# Fitting an antibody to ribosomal protein uL23

The site considered here mixes hydrophobic side chains with charged residues and exposed backbone. A binder must cover the nonpolar surface while finding partners for the polar groups it takes away from water. The target is large ribosomal subunit protein uL23 from Thiobacillus denitrificans, and the binder is an antibody Fv. Every structure and binding effect described below is inferred by computation, and none has been measured.

Target sequence: MGAISQERLLKVILAPVISEKSTRVADKLNQVVFRVLPDATKQEIGAAVASLFKVEVAGVQVLNVKGKVKRSGRVMGRRDSWKKAYVTLKPGQDIDFASGQ

Starting Fv: VH: QVQLVQSGGEVKKPGASVKVSCKASGYTFTRRPISWVRQAPGQGLEWMGWINPRRGRTNYEQKFQGRVTMTTDTSTGTAYMELRSLTSDDTAVYYCAREALHTGYGLFISLYDVWGQGTTVTVSS VL: DIQLTQSPDSLAVSLGERATINCKSSQSLYLAFLKKNLLAWYQQKPGQPPKLLIYWASTRASGVPDRFSGSGSGTDFTLTISSLQAEDVAVYYCQQAVFSPYTFGGGTKVDIK

A model of the two together, with the target as the first chain:
């Protein structure tokens, strides 16, 4: 494990990405999807998810999502860019965002 | 009414094992993890581990790894904690406690909204 | 492991007066994912299990009297009993819920002066 501070790990995971697409990815690839800090590394994301969600992580893939121009008609602007992380869990593990109910 | 009712107190010799039960009622047992927390006489609270009854997943504090086994029986809604190779340092009141649920994210938070009454385990020669 | 240091170890307060208990964490308890400080306060009376008083550092649990309040963020947290009652004689514990092991403070015993 890298020497990543526990305080940093509390900051890198910002929100889950819950959609029909991310649910399909979880079912097929044993992956969960998060919005993360733009400067977060794969190592930091993996460590944070493992620690915070009580799981073992097999791999992390990241994607930078460029913000799109807002077309509401009244205000023209650009949404901020953000980083998406696809976190693959080791076999037999999951994170139950929707089913933790 | 949500309750956790624990088995009665026990006296054990060093080297023995103890298995404490924790019967849950008033909620769906499989929807919440159970944590075990102990308290030595005159001392503070010490987290031992949790078990998620849905799949029997566990997480143990490092000092108990290898000596503790947490299990559940979902048909009776009962959690168990077995502690092996007892020493006098294991004399304590052992509590089971239900973890809170953050409904907005379906996330279990290791905050304890319901506690069992405690089970006193005394280890003496 | 996250260390929680409570102060004072014990406290004697006259009935109706204010009691203040501090909890300091060795690292931040703020979780960006939830936008909350994952700190709880428990009350434990003799012969009883702990009872949850405060969660998210400042939210009172159901049925907890208004005289109990929590404050603070990051590493420094406070439990305040605004007007101490006889039934408030107990040991109070802070607890972090961020990382395993989910550690407790050493406790603060509150007595009537």

The prefixes H: and L: mark the binder's heavy and light chains, each numbered sequentially, and target residues have no prefix. Each trial is compared with the parent sequence, the best design up to that point.

In the starting model, L:L31, L:V98 and L:F99 gather around the target's helical L10, while L:F33 lies against I13, A15, P16, F34 and F53. The heavy chain meets K54 through H:W50, H:E99 and H:S110.

## Trial 1: H:R31K

The binder with H:R31K is predicted to match the parent sequence, which stays in place. In CDR-H1, the arginine rests against Q101, the target's last residue, and hydrogen-bonds to its backbone. Lysine keeps the charge but makes no lasting contact. A bond to a chain terminus, which is often mobile, may be worth little.

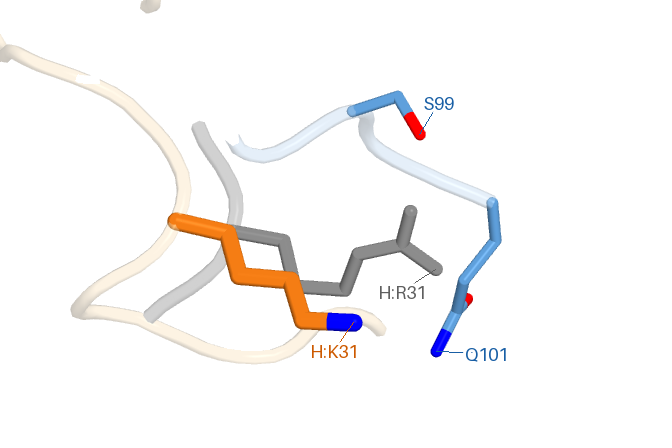
H:R31K near S99 and Q101, with the old side chain gray, the new one orange and target residues blue. Only one of the repeated predictions is pictured each time, with dashes for its possible hydrogen bonds; the description keeps to bonds found in a majority of the models.

## Trial 2: H:R54I

With H:R54I, predicted affinity holds, and the parent is retained. This CDR-H2 arginine only grazes D96, and isoleucine has no steady partner. Elsewhere, H:R57 settles against E56, while L:Q27 and L:S28 lose their packing with Q6 and E7. The charge at H:54 appears dispensable.

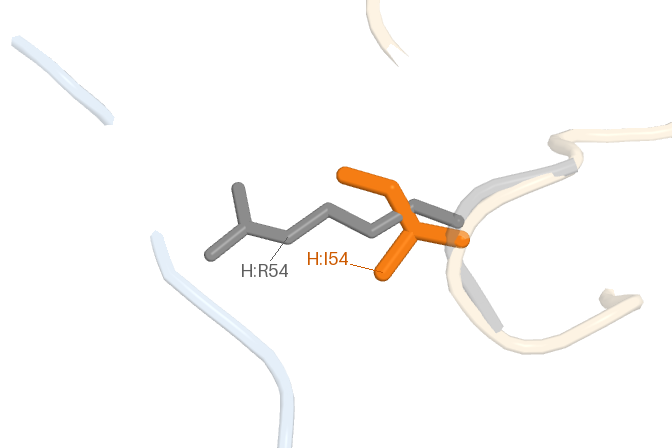
H:R54I, with the old binder laid onto the new pose and no target residue close enough to draw.

## Trial 3: L:Q27H

The modelled interface with L:Q27H is likely as good as the parent's, and the swap is not adopted. The CDR-L1 glutamine lies against Q6 and hydrogen-bonds to it, whereas histidine does not stay in contact. Exposed amides bond readily with water, which may explain why separating them costs so little.

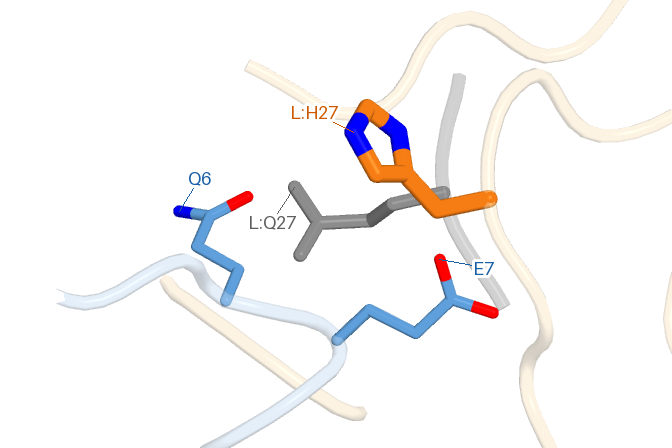
L:Q27H beside Q6 and E7.

## Trial 4: L:S28D and L:F33W

The binder with L:S28D and L:F33W is predicted to underperform the parent sequence, so both swaps are dropped. In the parent, L:S28 touches E7, and L:F33 occupies the hydrophobic patch around P16 while bonding backbone to backbone with I13. The variant cannot be placed reliably, leaving its contacts unknown. Aspartate might repel E7, and tryptophan might crowd the patch, but this trial cannot separate those possibilities.

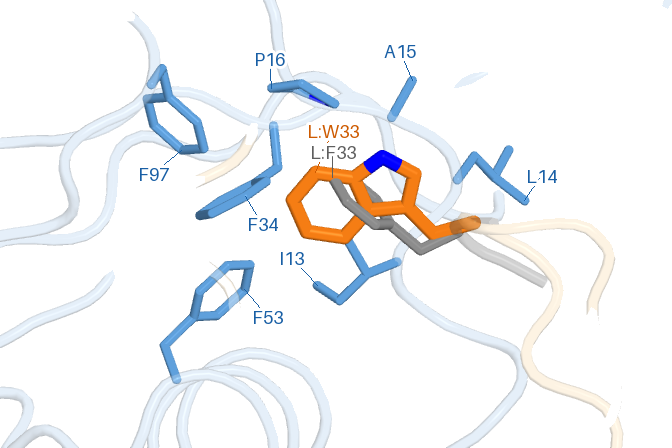
L:F33W among I13, L14, A15, P16, F34, F53 and F97.

## Trial 5: H:G104K

As a result of H:G104K, predicted affinity increases, and this variant becomes the parent. The CDR-H3 glycine has no steady contact, while lysine brushes F97, A98 and Q101. Such light contacts do not clearly explain the gain. Replacing glycine may restrict the loop's motion, or the positive charge may suit the target's acidic C-terminal stretch.

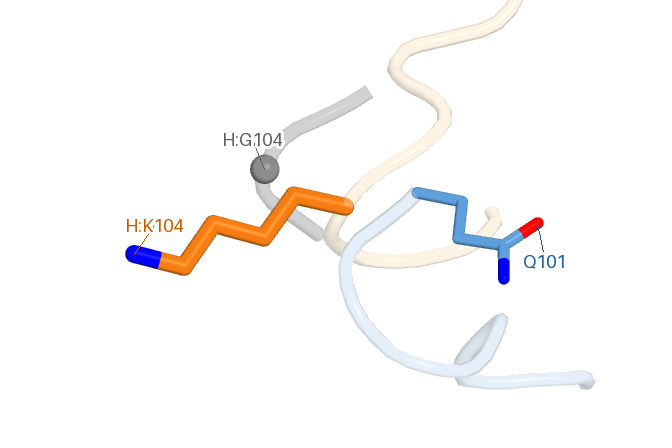
H:G104K near Q101.

## Trial 6: H:K104L and L:Y102K

The interface with H:K104L and L:Y102K is likely weaker in the model than the parent's, and neither swap is kept. Leucine still brushes F97 and A98 but no longer reaches Q101. In CDR-L3, lysine loses the tyrosine's faint contact with K54 and puts a like charge in that neighbourhood.

The backbone of L:S100 gains a bond to Q6, but CDR-L1 loosens: L:S28 leaves E7, and L:A32 loses its backbone bond to L10 and its packing with K11. Either swap could be responsible.

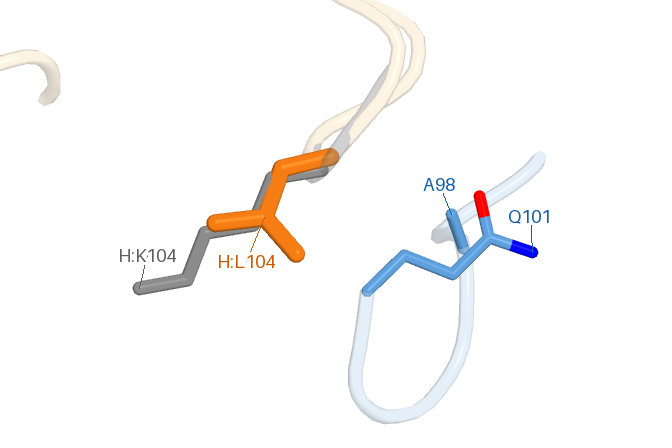
H:K104L near A98 and Q101.

## Trial 7: H:L107K

The binder with H:L107K is expected to bind less well than the parent, which is retained. This CDR-H3 leucine nestles against L52 and F53 at the end of a target helix. Lysine keeps only the F53 contact, and H:R55 also moves off G92. A branched hydrocarbon probably covers this nonpolar surface better than a flexible chain whose charged tip needs water.

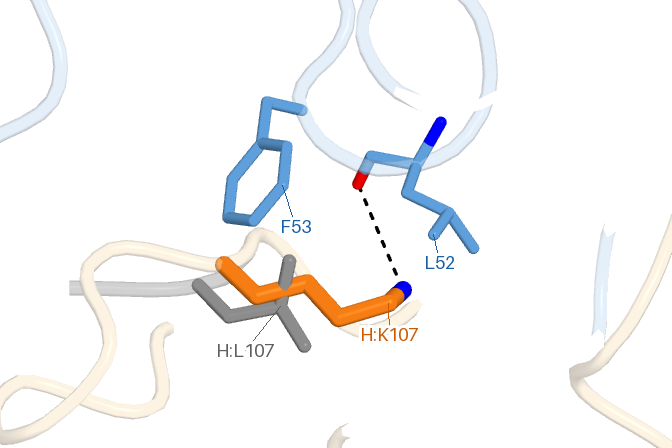
H:L107K beside L52 and F53.

## Trial 8: L:Y102P

With L:Y102P, predicted affinity decreases, and the swap is discarded. Proline gives up the tyrosine's marginal contact with K54. H:R31 gains a salt bridge to D96, and H:R57 engages K54 and the V55 backbone, but L:S28 and L:A32 lose the same contacts as in trial 6. Since both trials remove this tyrosine, it may support the arrangement of the binding loops despite touching the target so lightly.

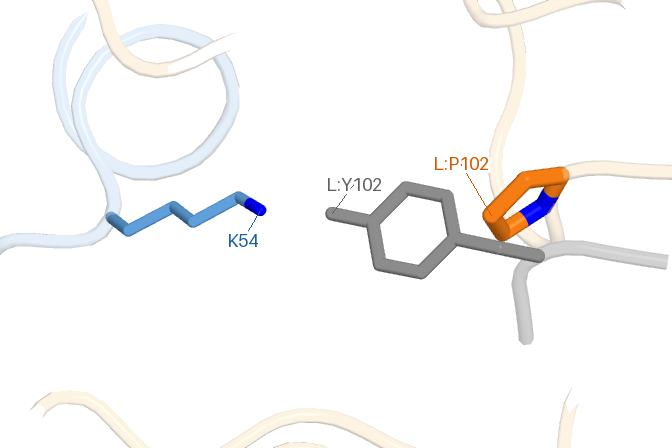
L:Y102P near K54.

## Trial 9: H:T103H

The modelled interface with H:T103H is likely equal to the parent's, so the parent stands. In CDR-H3, threonine skims A98 and Q101, and histidine skims A98, S99 and G100. L:F33 also picks up L52. Exchanging one loose association with the target's tail for another seems to matter little.

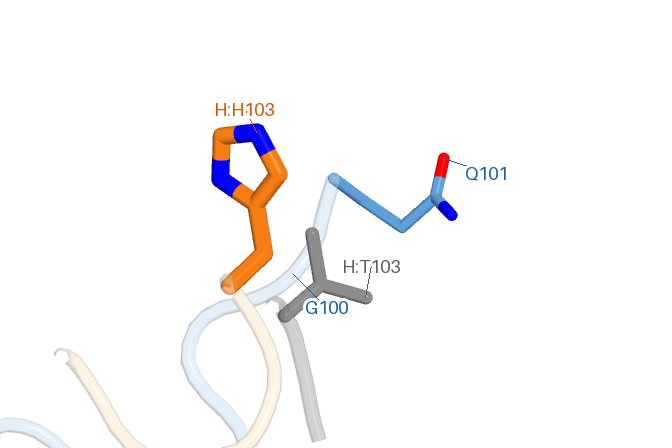
H:T103H near G100 and Q101.

## Trial 10: L:F33W

The binder with L:F33W alone is predicted to underperform the parent sequence and is set aside. Tryptophan keeps I13, A15, P16 and F53, exchanging F34 for L14. H:R54 gains a salt bridge to D96, but H:L107 loses L52, H:F108 loses K54 and L:S28 loses E7. The larger ring may fit only by disturbing its neighbours. It could therefore have contributed to the result of trial 4.

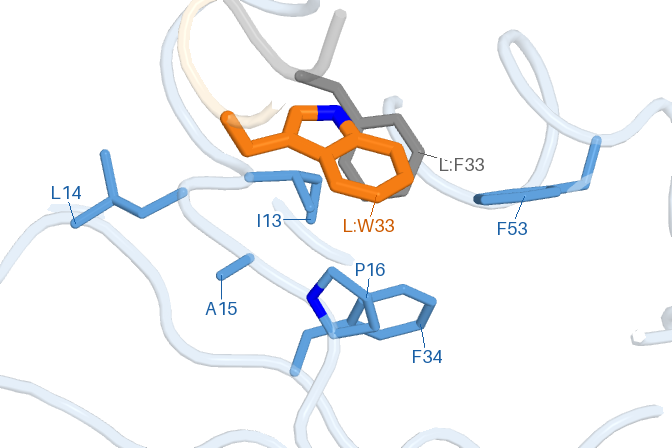
L:F33W against I13, L14, A15, P16, F34 and F53.

## Trial 11: L:F33M

With L:F33M, predicted affinity holds, and phenylalanine stays in the parent. Methionine lies against I13, L14, P16 and F53 and forms a backbone bond with I13. It gives up A15 and F34, and H:R55 leaves G92.

Both methionine and tryptophan lose F34, so that loss alone cannot explain the tryptophan result. The patch seems to need a hydrophobic side chain of moderate size, which need not be aromatic.

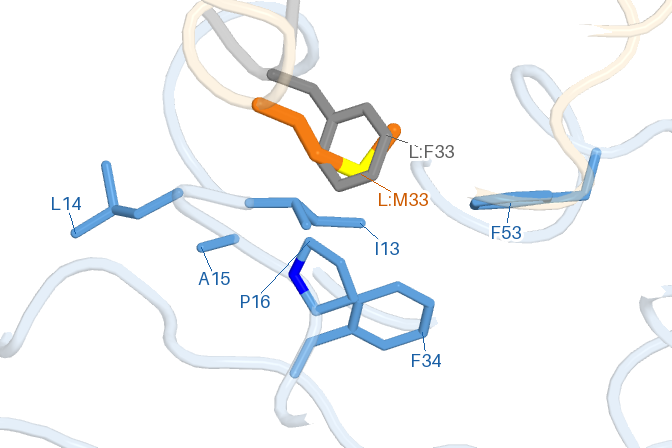
L:F33M against I13, L14, A15, P16, F34 and F53.

## Trial 12: H:G106N

The modelled interface with H:G106N is likely stronger than the parent's, and the swap is carried forward. Where this CDR-H3 glycine hardly reaches D96, asparagine lies against D96 and F97 and hydrogen-bonds to the D96 backbone. H:R57 also gains a bond to Q93, while H:F108 leaves K54. A short amide plausibly suits this target loop because it fills space and satisfies a backbone group without adding charge.

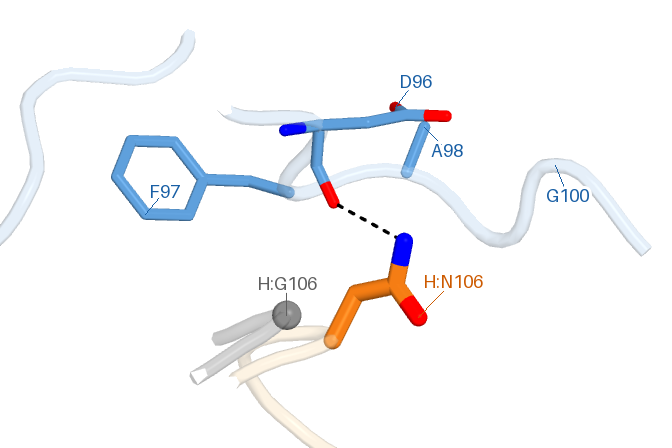
H:G106N beside D96, F97, A98 and G100.

## Trial 13: H:Y105F and L:F99K

The binder with H:Y105F and L:F99K is predicted to fall far below the parent sequence, and both swaps are rejected. Without its hydroxyl, the CDR-H3 ring keeps P16 but loses F97. In CDR-L3, phenylalanine covers Q6, L9, L10 and S51, whereas lysine touches only Q6. The bonds from H:R57 to Q93 and from L:Q27 to Q6 also disappear. Putting a charge against the helical leucines is the more drastic chemical change, although neither swap is tested alone.

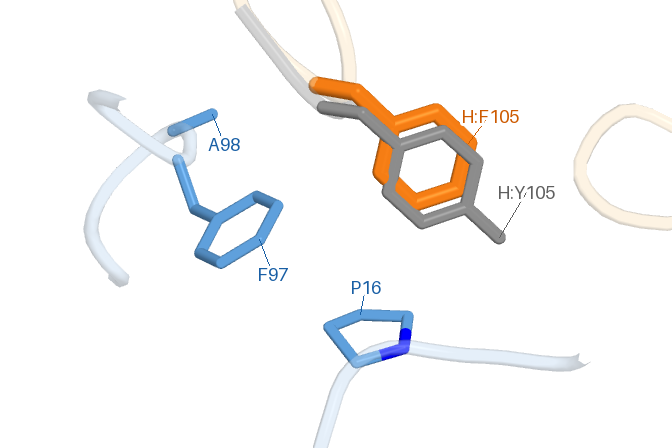
H:Y105F near P16, F97 and A98.

## Trial 14: H:P33F and H:R54K

As a result of H:P33F and H:R54K, predicted affinity increases, making this the new parent. The CDR-H1 proline has no steady partner, but phenylalanine lies against the target's K54, whose hydrocarbon stem and charged tip can both interact favorably with a ring. The lysine at H:54 loses the salt bridge that arginine makes with D94 in the outgoing parent.

L:Q27 now touches E7 and the L:S28 backbone bonds to it, while H:R57 loses its bond to Q93. The added ring is a plausible source of the gain, but the credit belongs to the pair.

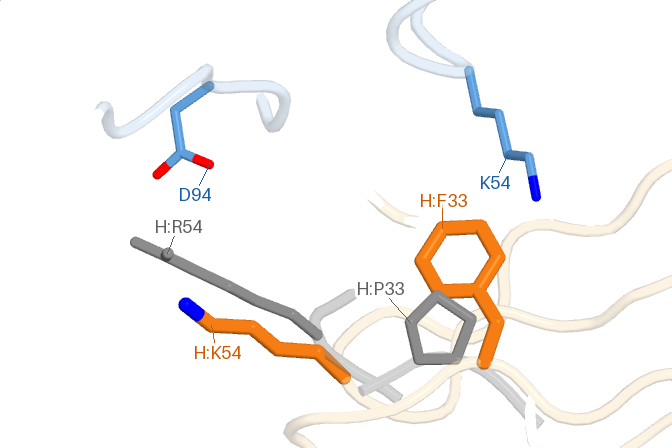
H:R54K and H:P33F with target residues K54 and D94.

## Trial 15: H:R57K and L:L38A

The modelled interface with H:R57K and L:L38A is likely poorer than the parent's, so neither is carried forward. The CDR-H2 arginine bonds to the K54 backbone and rests on Q93, while lysine turns to E56 and forms a salt bridge. Neither leucine nor alanine at L:38 holds a target contact, though the smaller residue might weaken support for CDR-L1. Whichever swap is responsible, the new salt bridge is not enough to compensate.

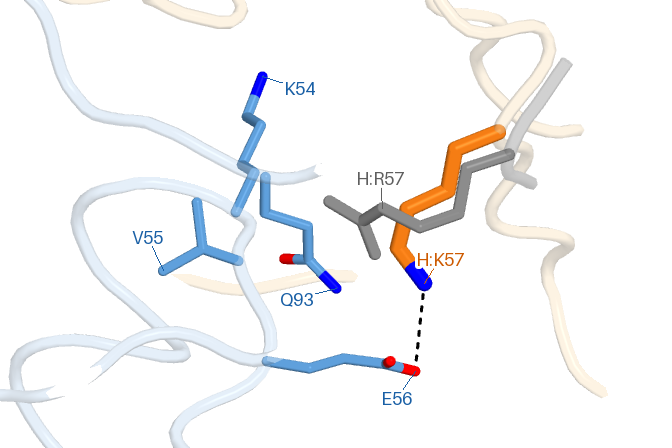
H:R57K near K54, V55, E56 and Q93.

## Trial 16: H:R55S and L:Q27N

The binder with H:R55S and L:Q27N is predicted to match the parent sequence, which is retained. In CDR-H2, serine loses the arginine's packing and backbone hydrogen bond at G92. The shorter amide at L:27 keeps E7 but no longer bonds to Q6. Both lost interactions appear to be minor, in agreement with trial 3 for L:27.

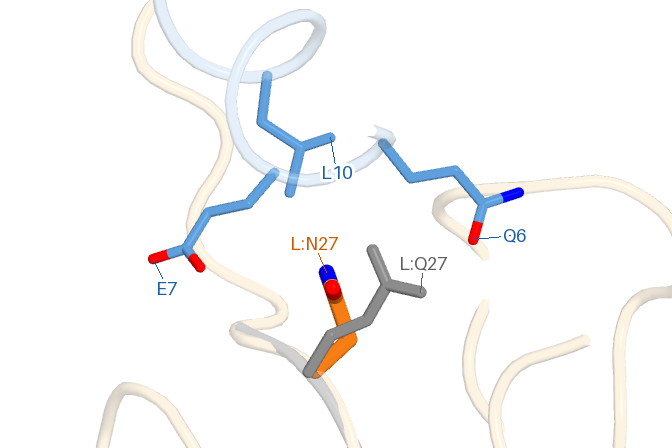
L:Q27N near Q6, E7 and L10.

## The final design

The best design is the one from trial 14, carrying H:G104K, H:G106N, H:P33F and H:R54K. It is predicted to bind far better than the starting Fv, and its interface is modelled with confidence.

Final Fv: VH: QVQLVQSGGEVKKPGASVKVSCKASGYTFTRRFISWVRQAPGQGLEWMGWINPKRGRTNYEQKFQGRVTMTTDTSTGTAYMELRSLTSDDTAVYYCAREALHTKYNLFISLYDVWGQGTTVTVSS VL: DIQLTQSPDSLAVSLGERATINCKSSQSLYLAFLKKNLLAWYQQKPGQPPKLLIYWASTRASGVPDRFSGSGSGTDFTLTISSLQAEDVAVYYCQQAVFSPYTFGGGTKVDIK

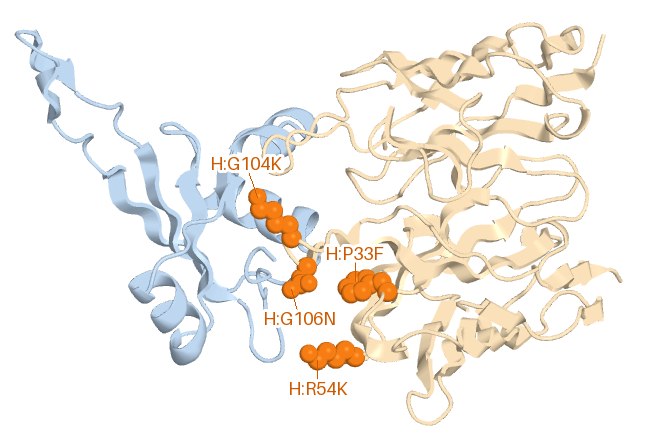
The whole final complex, with the target pale blue, the binder pale orange and side chains that differ from the start as orange spheres.

## What this target wants from a binder

The predictions favor a hydrophobic core fitted closely to the target. L:L31, L:V98 and L:F99 cover the helix around L10, and L:A32 bonds to its backbone. The patch around I13, P16 and F53 takes phenylalanine or methionine at L:33. Leucine at H:107 covers L52 and F53, and tyrosine at H:105 spans P16 and F97.

Around that core, the favored design surrounds K54 with the rings of H:F33 and H:W50, the carboxylate of H:E99 and the hydroxyl of H:S110, while H:R57 binds its backbone. Lysine at H:104 and asparagine at H:106 are preferred to glycine, and in the final model they bond to the backbones of A98 and D96. H:31, H:54, H:55, H:103 and L:27 appear more tolerant of change.

The predictions argue against tryptophan at L:33, lysine at H:107 and probably also at L:99, and replacing the tyrosine at L:102. They also give little reason to trade close packing or backbone bonds for an exposed salt bridge.